# Fitting a nanobody to the face of a four-helix bundle

The surface covered by this nanobody was a largely helical face of a four-helix bundle protein from the Patescibacteria group. It mixed exposed leucines and aromatic rings with polar and charged side chains. All structures here were computed, and each statement about binding is a prediction from a modeled interface, not a measurement.

Target sequence: MQDTQFHKELYELMDRYVNRVYDASKKFPKDELFGVTSQLRRAALSVVLNYIEGYARQRNAVLKNFLETSYGSLKESKYLIDFSFGRKYINDMEHKELIEFNDRIGRMLWGIFTKL

Starting nanobody: EVQLVESGGGLVQPGGSLRLSCAASGRGFKIDIMAWYRQAPGKGRELVAGIDLRGTTIYADSVKGRFTISRDNAKNTLYLQMNSLRPEDTAVYYCAADVLRRDPDGLGWFDFYIYWGQGTLVTVSS

Backbone model:
């Protein structure tokens, strides 16, 4: 049973993703405070918080609902990252790094779905 | 539900100080961004200061060096220390928060709401 190691890796990856989102959005324009800044951070937090809640519940139907919400939030955050890049709020390096986190998390979440 | 309640407003002379508080009450919630906005008579609402869960702050240029935003995460309370007050600071001050809370239906566990307080009046006048 490798669930504990996989969980640690995914949790740590999600935590790093959220922190990098906060770092990148720190410099967003002030008028975005409750706009893109808020929306991106909320989406990123929702990824990790819904994952934690699903993992704690251990019932497959409940777990699946939380994981689907986590995955939906991951897609929302990807859109907001791309939008922020188009607005020039983040540079090429920041954009590439955040998208790489997002894709890795997505593949790991999808791996859980295929075993449910 | 979450409620934001401001306090600490009042009448103060120019050069004086006031400390505003905003207490968030309710159950099953987490707050990310908290901010103070103000609205002077006949003007639009403007950002004064913001602070996120990690303690990163932003300030309007007009208040930098005079106002300090802070928060107590254990008490879910936001503060604004206002020093060297000027007549131009006269406004209703509003607390705003980006609140993450449990969806009552339980199907989208955490959902995001922006909440506003009712405001507290600050008058700076000799």
């Amino acid at each position: 049973m490798q669930d504990t190691q996989f969980h640690k890796e995914l949790y740590e990856l999600m935590d790093r993703y959220v922190n990098r989102v906060y770092d990148a959005s720190k410099k967003f324009p002030k008028d975005e405070l409750f706009g893109v800044t808020s929306q991106l951070r909320r989406a990123a937090l929702s990824v990790v918080l819904n994952y934690i809640e699903g993992y704690a519940r251990q019932r497959n139907a409940v777990l699946k609902n939380f994981l689907e919400t986590s995955y939906g939030s991951l897609k929302e955050s990807k859109y907001l990252i791309d939008f922020s890049f188009g607005r020039k709020y983040i540079n090429d390096m920041e954009h590439k790094e955040l998208i790489e986190f997002n894709d890795r998390i997505g593949r790991m979440l999808w791996g859980i779905f295929t075993k449910l | 539900e979450v409620q934001l309640v401001e306090s600490g407003g009042g009448l103060v002379q120019p050069g004086g100080s006031l400390r505003l508080s905003c207490a968030a009450s309710g159950r099953g919630f987490k707050i990310d961004i908290m901010a103070w906005y103000r609205q002077a008579p006949g003007k639009g609402r403007e950002l004064v200061a913001g602070i996120d869960l990690r303690g990163t702050t932003i300030y309007a240029d007009s208040v930098k060096g005079r106002f300090t935003i802070s928060r107590d995460n254990a008490k879910n309370t936001l503060y604004l220390q206002m020093n060297s007050l000027r007549p131009e600071d006269t406004a209703v001050y509003y607390c705003a928060a980006d609140v993450l809370r449990r969806d009552p239906d339980g199907l989208g566990w955490f959902d995001f709401y922006i909440y506003w307080g009712q405001g507290t009046l600050v008058t700076v006048s000799s």

Numbering runs sequentially along each chain and follows no antibody scheme. Each mutant was compared with the parent sequence, meaning the best design up to that point, and all replacements were in the binder.

## The three CDRs against the bundle

Following W109R and F110T in CDR3, predicted binding was reduced. In the parent sequence, W109 had rested against target E53 and F66, and F110 against target L49. The mutant could not be placed reliably on the target. Losing aromatic surface was a plausible cause, although neither replacement was tested alone.

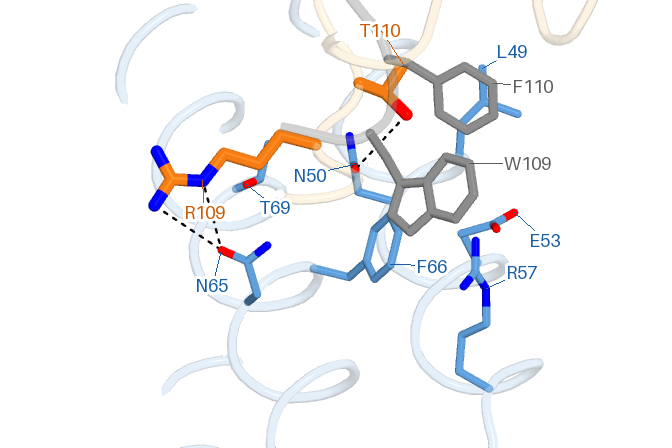
W109R and F110T near target L49, E53 and F66, with old side chains in gray, new ones in orange and target residues in blue. Throughout, dashed lines are the polar contacts of just the one model drawn; the discussion ignores those that don't recur across predictions.

For G50W in CDR2, the computed verdict was a loss. Glycine had only grazed target L33, and tryptophan gave no trustworthy model of the complex. A position with no side chain may have lacked room for so large a ring.

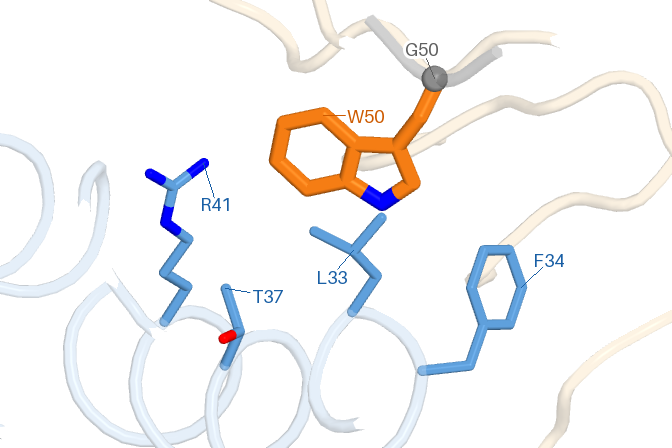
G50W beside target L33, F34, T37 and R41.

When introduced together, I33D in CDR1 and L107W in CDR3 impaired predicted binding. I33 had nestled against target L33, F34 and S38, while the L107 backbone had hydrogen-bonded to target T69. The new arrangement was uncertain. Burying a carboxylate among hydrophobic groups is usually costly, but the added tryptophan could also have contributed.

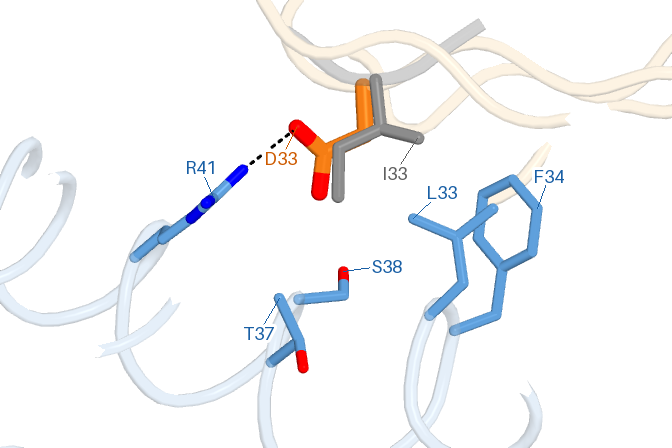
I33D beside target L33, F34 and S38.

## CDR1 and CDR3 along the helices

Under K30I in CDR1, the modeled interface became stronger. The binder's lysine had made no lasting contact, whereas isoleucine lay against target L49, a hydrophobic pairing that probably explained the gain. Elsewhere, the W109 backbone gained a hydrogen bond to target S46, F110 left target L49, and D98 exchanged its hydrogen bond to target S38 for packing. K30I was carried forward.

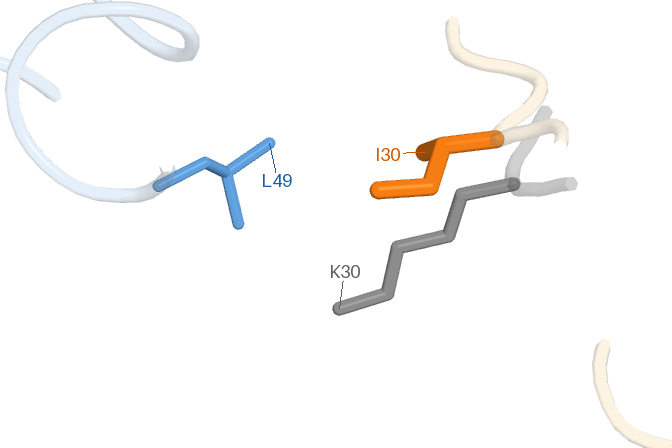
K30I beside target L49.

The predicted call on L107G with F112S, both in CDR3, was enhanced binding. L107 had by then only brushed target F66, and glycine formed a backbone hydrogen bond to target T69. Serine kept phenylalanine's contact with target R42, to which the F110 backbone now also hydrogen-bonded. Smaller side chains may have let the loop settle, though the credit could not be divided. Both replacements entered the parent sequence.

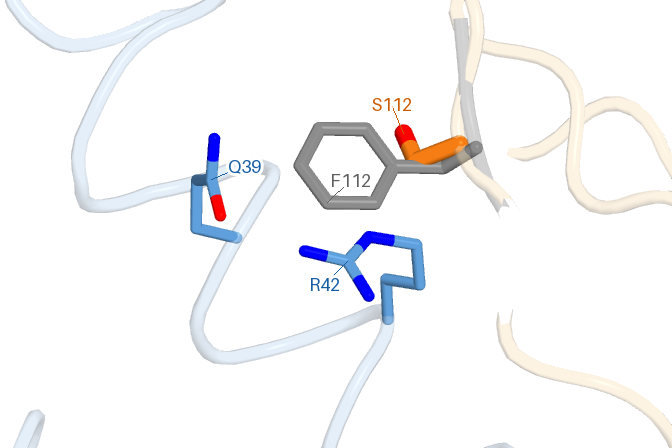
F112S beside target Q39 and R42.

With D32N in CDR1, expected binding held about steady. Asparagine preserved the hydrogen bond to target Y22 but not the packing against it, while binder L53 gained contact with target L45. The negative charge appeared dispensable, and the parent sequence kept D32.

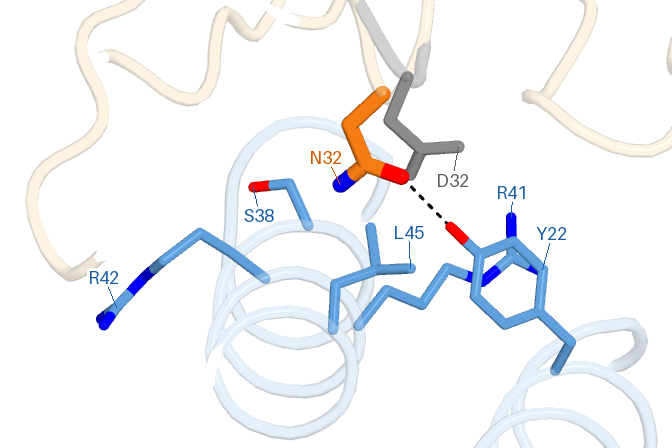
D32N among target Y22, R41, R42 and L45.

Following D98Q in CDR3, predicted binding was enhanced. Both side chains lay against target F34 and S38, but glutamine added a hydrogen bond to the S38 backbone. Its longer reach and its amide, which can donate hydrogen bonds as a carboxylate cannot, probably suited this spot. Binder D52 also gained packing against target R41, as did binder R102 against target E53. D98Q was retained.

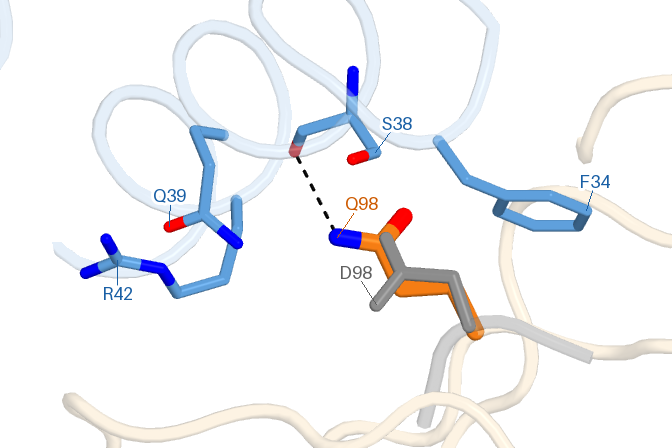
D98Q beside target F34, S38, Q39 and R42.

## Around target Y22, F34 and R41

The computed verdict on R54N in CDR2 was a loss. Arginine had hydrogen-bonded to target N19, leaned on Y22 and formed a salt bridge with D23. The shorter, neutral asparagine merely skimmed Y22, suggesting that reach and positive charge mattered here. Binder S112 also lost contact with target R42.

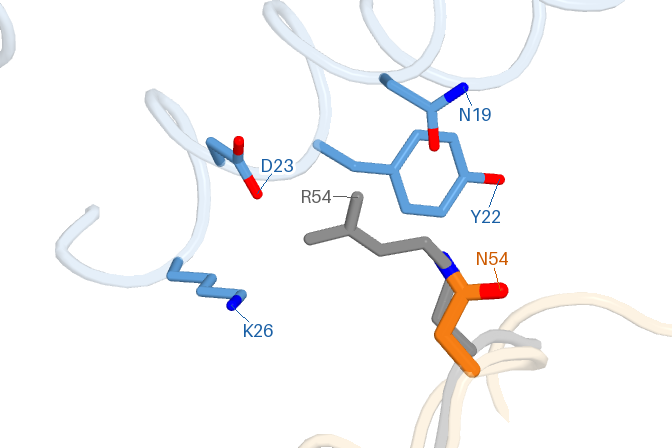
R54N beside target N19, Y22, D23 and K26.

When introduced into this binder, I33W in CDR1 and F110T in CDR3 severely impaired predicted binding. Tryptophan still touched target L33 but traded F34 and S38 for T37 and R41. Threonine made only glancing contact where F110 had offered a backbone hydrogen bond to target R42 and packing against T69. Binder A35 also parted from target F34, and binder R54 lost its hydrogen bond to target N19. An oversized residue at position 33 may have displaced the binder, but its effect was not isolated.

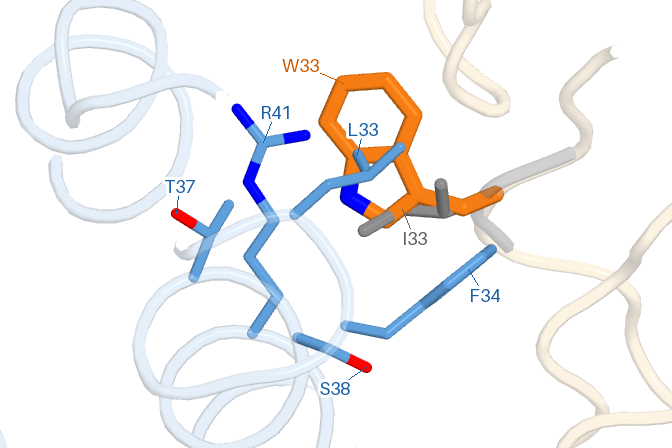
I33W among target L33, F34, T37, S38 and R41.

Under D52E in CDR2 and I114F in CDR3, the modeled interface became far weaker. D52 had fitted against target Y22 and R41, forming a salt bridge with the latter, and I114 had touched target F34. No dependable bound arrangement emerged. Both replacements preserved chemical character while adding size, so a tight fit at either site may have been spoiled.

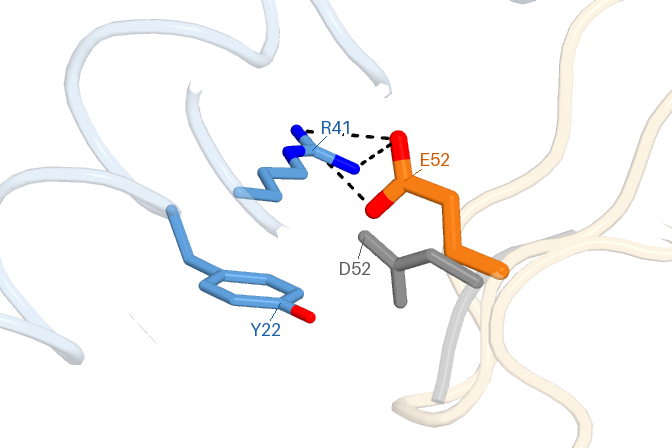
D52E beside target Y22 and R41.

## The middle of CDR3

For G108I, the predicted call was sharply reduced binding. Glycine had scarcely met target N50 and F66, whereas isoleucine pressed against L49 and E53 and made backbone hydrogen bonds to S46 and N50. Other CDR3 contacts formed too, but binder I30, D32 and L47 lost their packing against target L49, Y22 and K30, respectively. The local gains may have come at the expense of the overall fit.

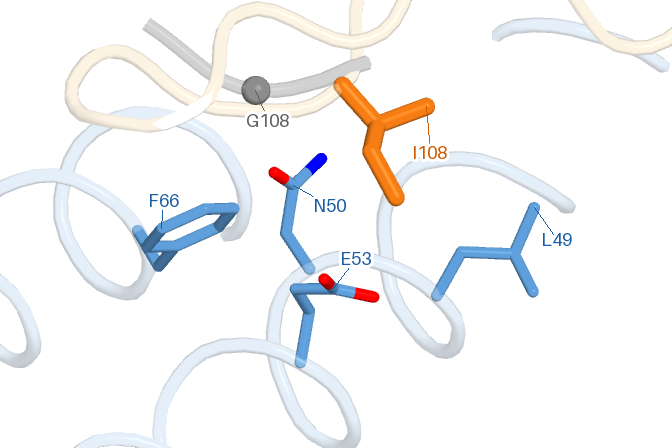
G108I beside target L49, N50, E53 and F66.

Introducing D111Y led to much looser predicted binding. Aspartate and tyrosine alike only brushed target R42, although binder D52 lost its packing against target R41. These contacts did not explain so large a drop.

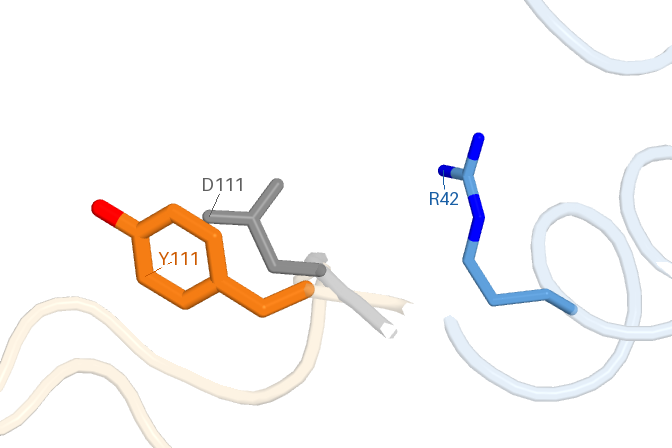
D111Y beside target R42.

## The polar and charged contacts

Following Y59D in CDR2, predicted binding was essentially unaltered. Either residue hydrogen-bonded to target K30 through its backbone, which probably made the side chain less important. Packing was lost between binder D52 and target R41, and between binder F110 and target T69, without evident cost. Y59 stayed.

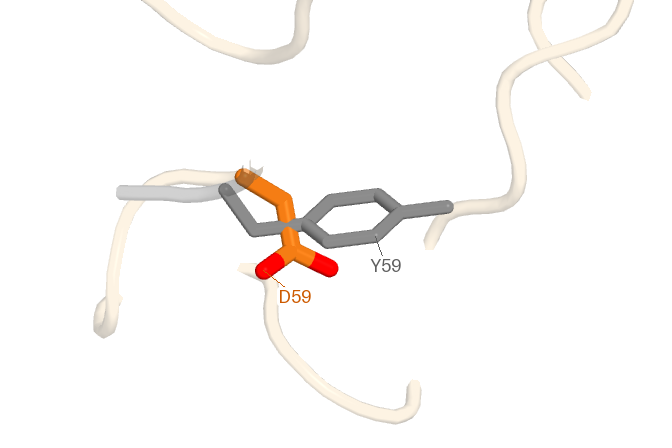
Y59D, with no target residue near enough to be drawn.

For R102L in CDR3, the computed verdict was neutral. Arginine had formed a salt bridge with target E53 while sitting near the positive R57, whereas leucine rested on target F66. Giving up both an attraction and a repulsion for a hydrophobic contact may have evened out. The parent sequence kept R102.

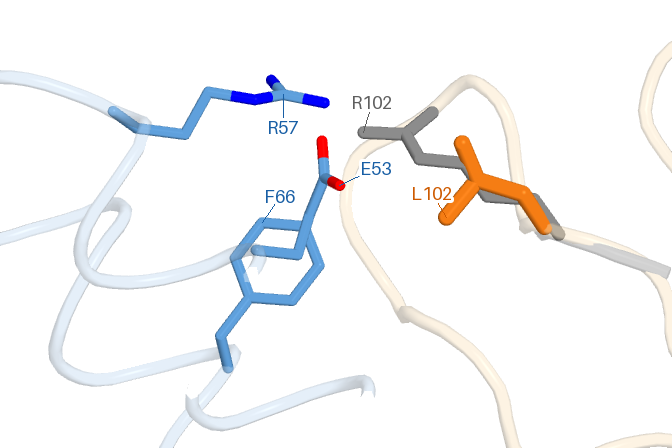
R102L beside target E53, R57 and F66.

When introduced as a pair, T56D in CDR2 and F110R in CDR3 improved predicted binding. Threonine had simply touched target K26, and aspartate formed a salt bridge with it. Arginine preserved the backbone hydrogen bond to target R42 and the packing against T69. The new charge pair was an appealing explanation, but no mutant separated the replacements. Both were carried forward.

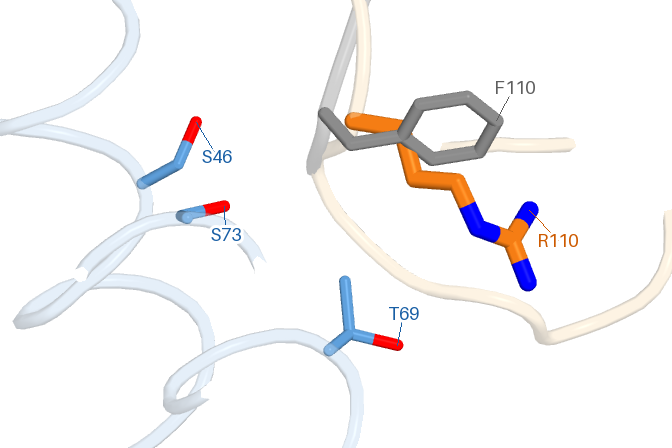
F110R beside target S46, T69 and S73.

Under D32N, tried again in CDR1 of this new parent sequence, the modeled interface became neither clearly stronger nor weaker. Asparagine kept the hydrogen bond to target Y22 and the contact with L45, while losing packing against Y22. Once more, the hydrogen bond seemed to be enough without the charge. D32 remained.

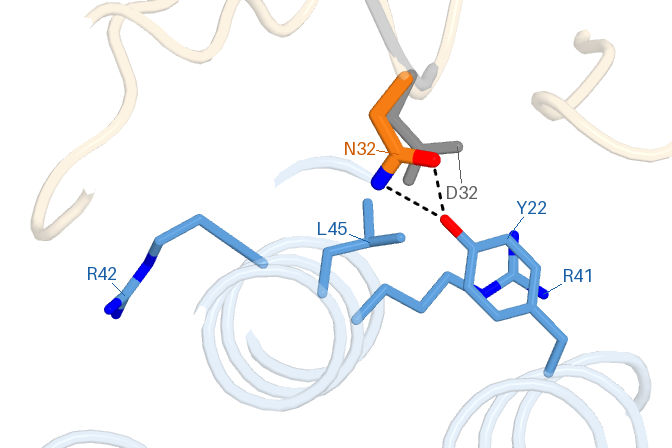
D32N beside target Y22, R41, R42 and L45.

## The interface as a whole

The best design carried K30I, T56D, D98Q, L107G, F110R and F112S. Its interface was modeled with confidence, and it was predicted to bind far better than the starting nanobody.

Final sequence: EVQLVESGGGLVQPGGSLRLSCAASGRGFIIDIMAWYRQAPGKGRELVAGIDLRGDTIYADSVKGRFTISRDNAKNTLYLQMNSLRPEDTAVYYCAAQVLRRDPDGGGWRDSYIYWGQGTLVTVSS

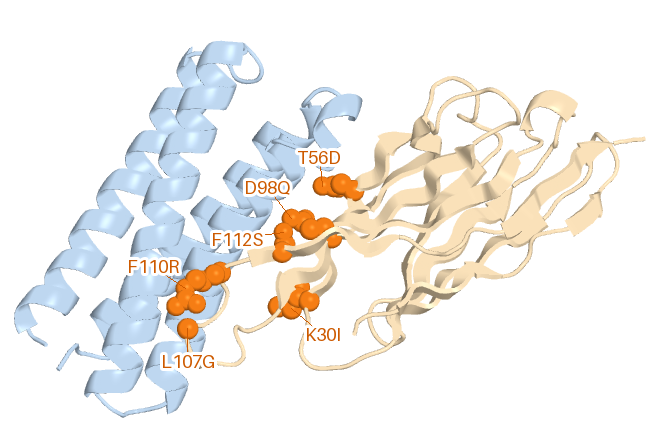
The whole final complex, with the target in pale blue, the binder in pale orange and side chains that differ from the start as orange spheres.

The predictions favored a binder that surrounded target L33 and F34 with hydrophobic groups, supplied here by I33, A35, Y37, L47, I58, A96 and I114. They also favored isoleucine at binder position 30 against target L49, and glutamine at 98 within reach of the target S38 backbone.

Nearby, the preferred design matched charges: binder D52 with target R41, R54 with target D23, D56 with target K26, and D61 with target K30. Binder position 32 served equally well with aspartate or asparagine hydrogen-bonding to target Y22, and positions 59 and 102 each tolerated a very different side chain. In CDR3, the models favored small residues at 107, 108 and 112, with W109 lying against target L49 and N50 and the loop's backbone hydrogen-bonding to target R42, S46 and N50.

The predictions argued against bulk at binder G50 or G108, a short neutral residue at 54, and tyrosine at 111. On the weaker evidence of paired replacements, they also discouraged charge or a large ring at 33, giving up W109, and enlarging D52 or I114.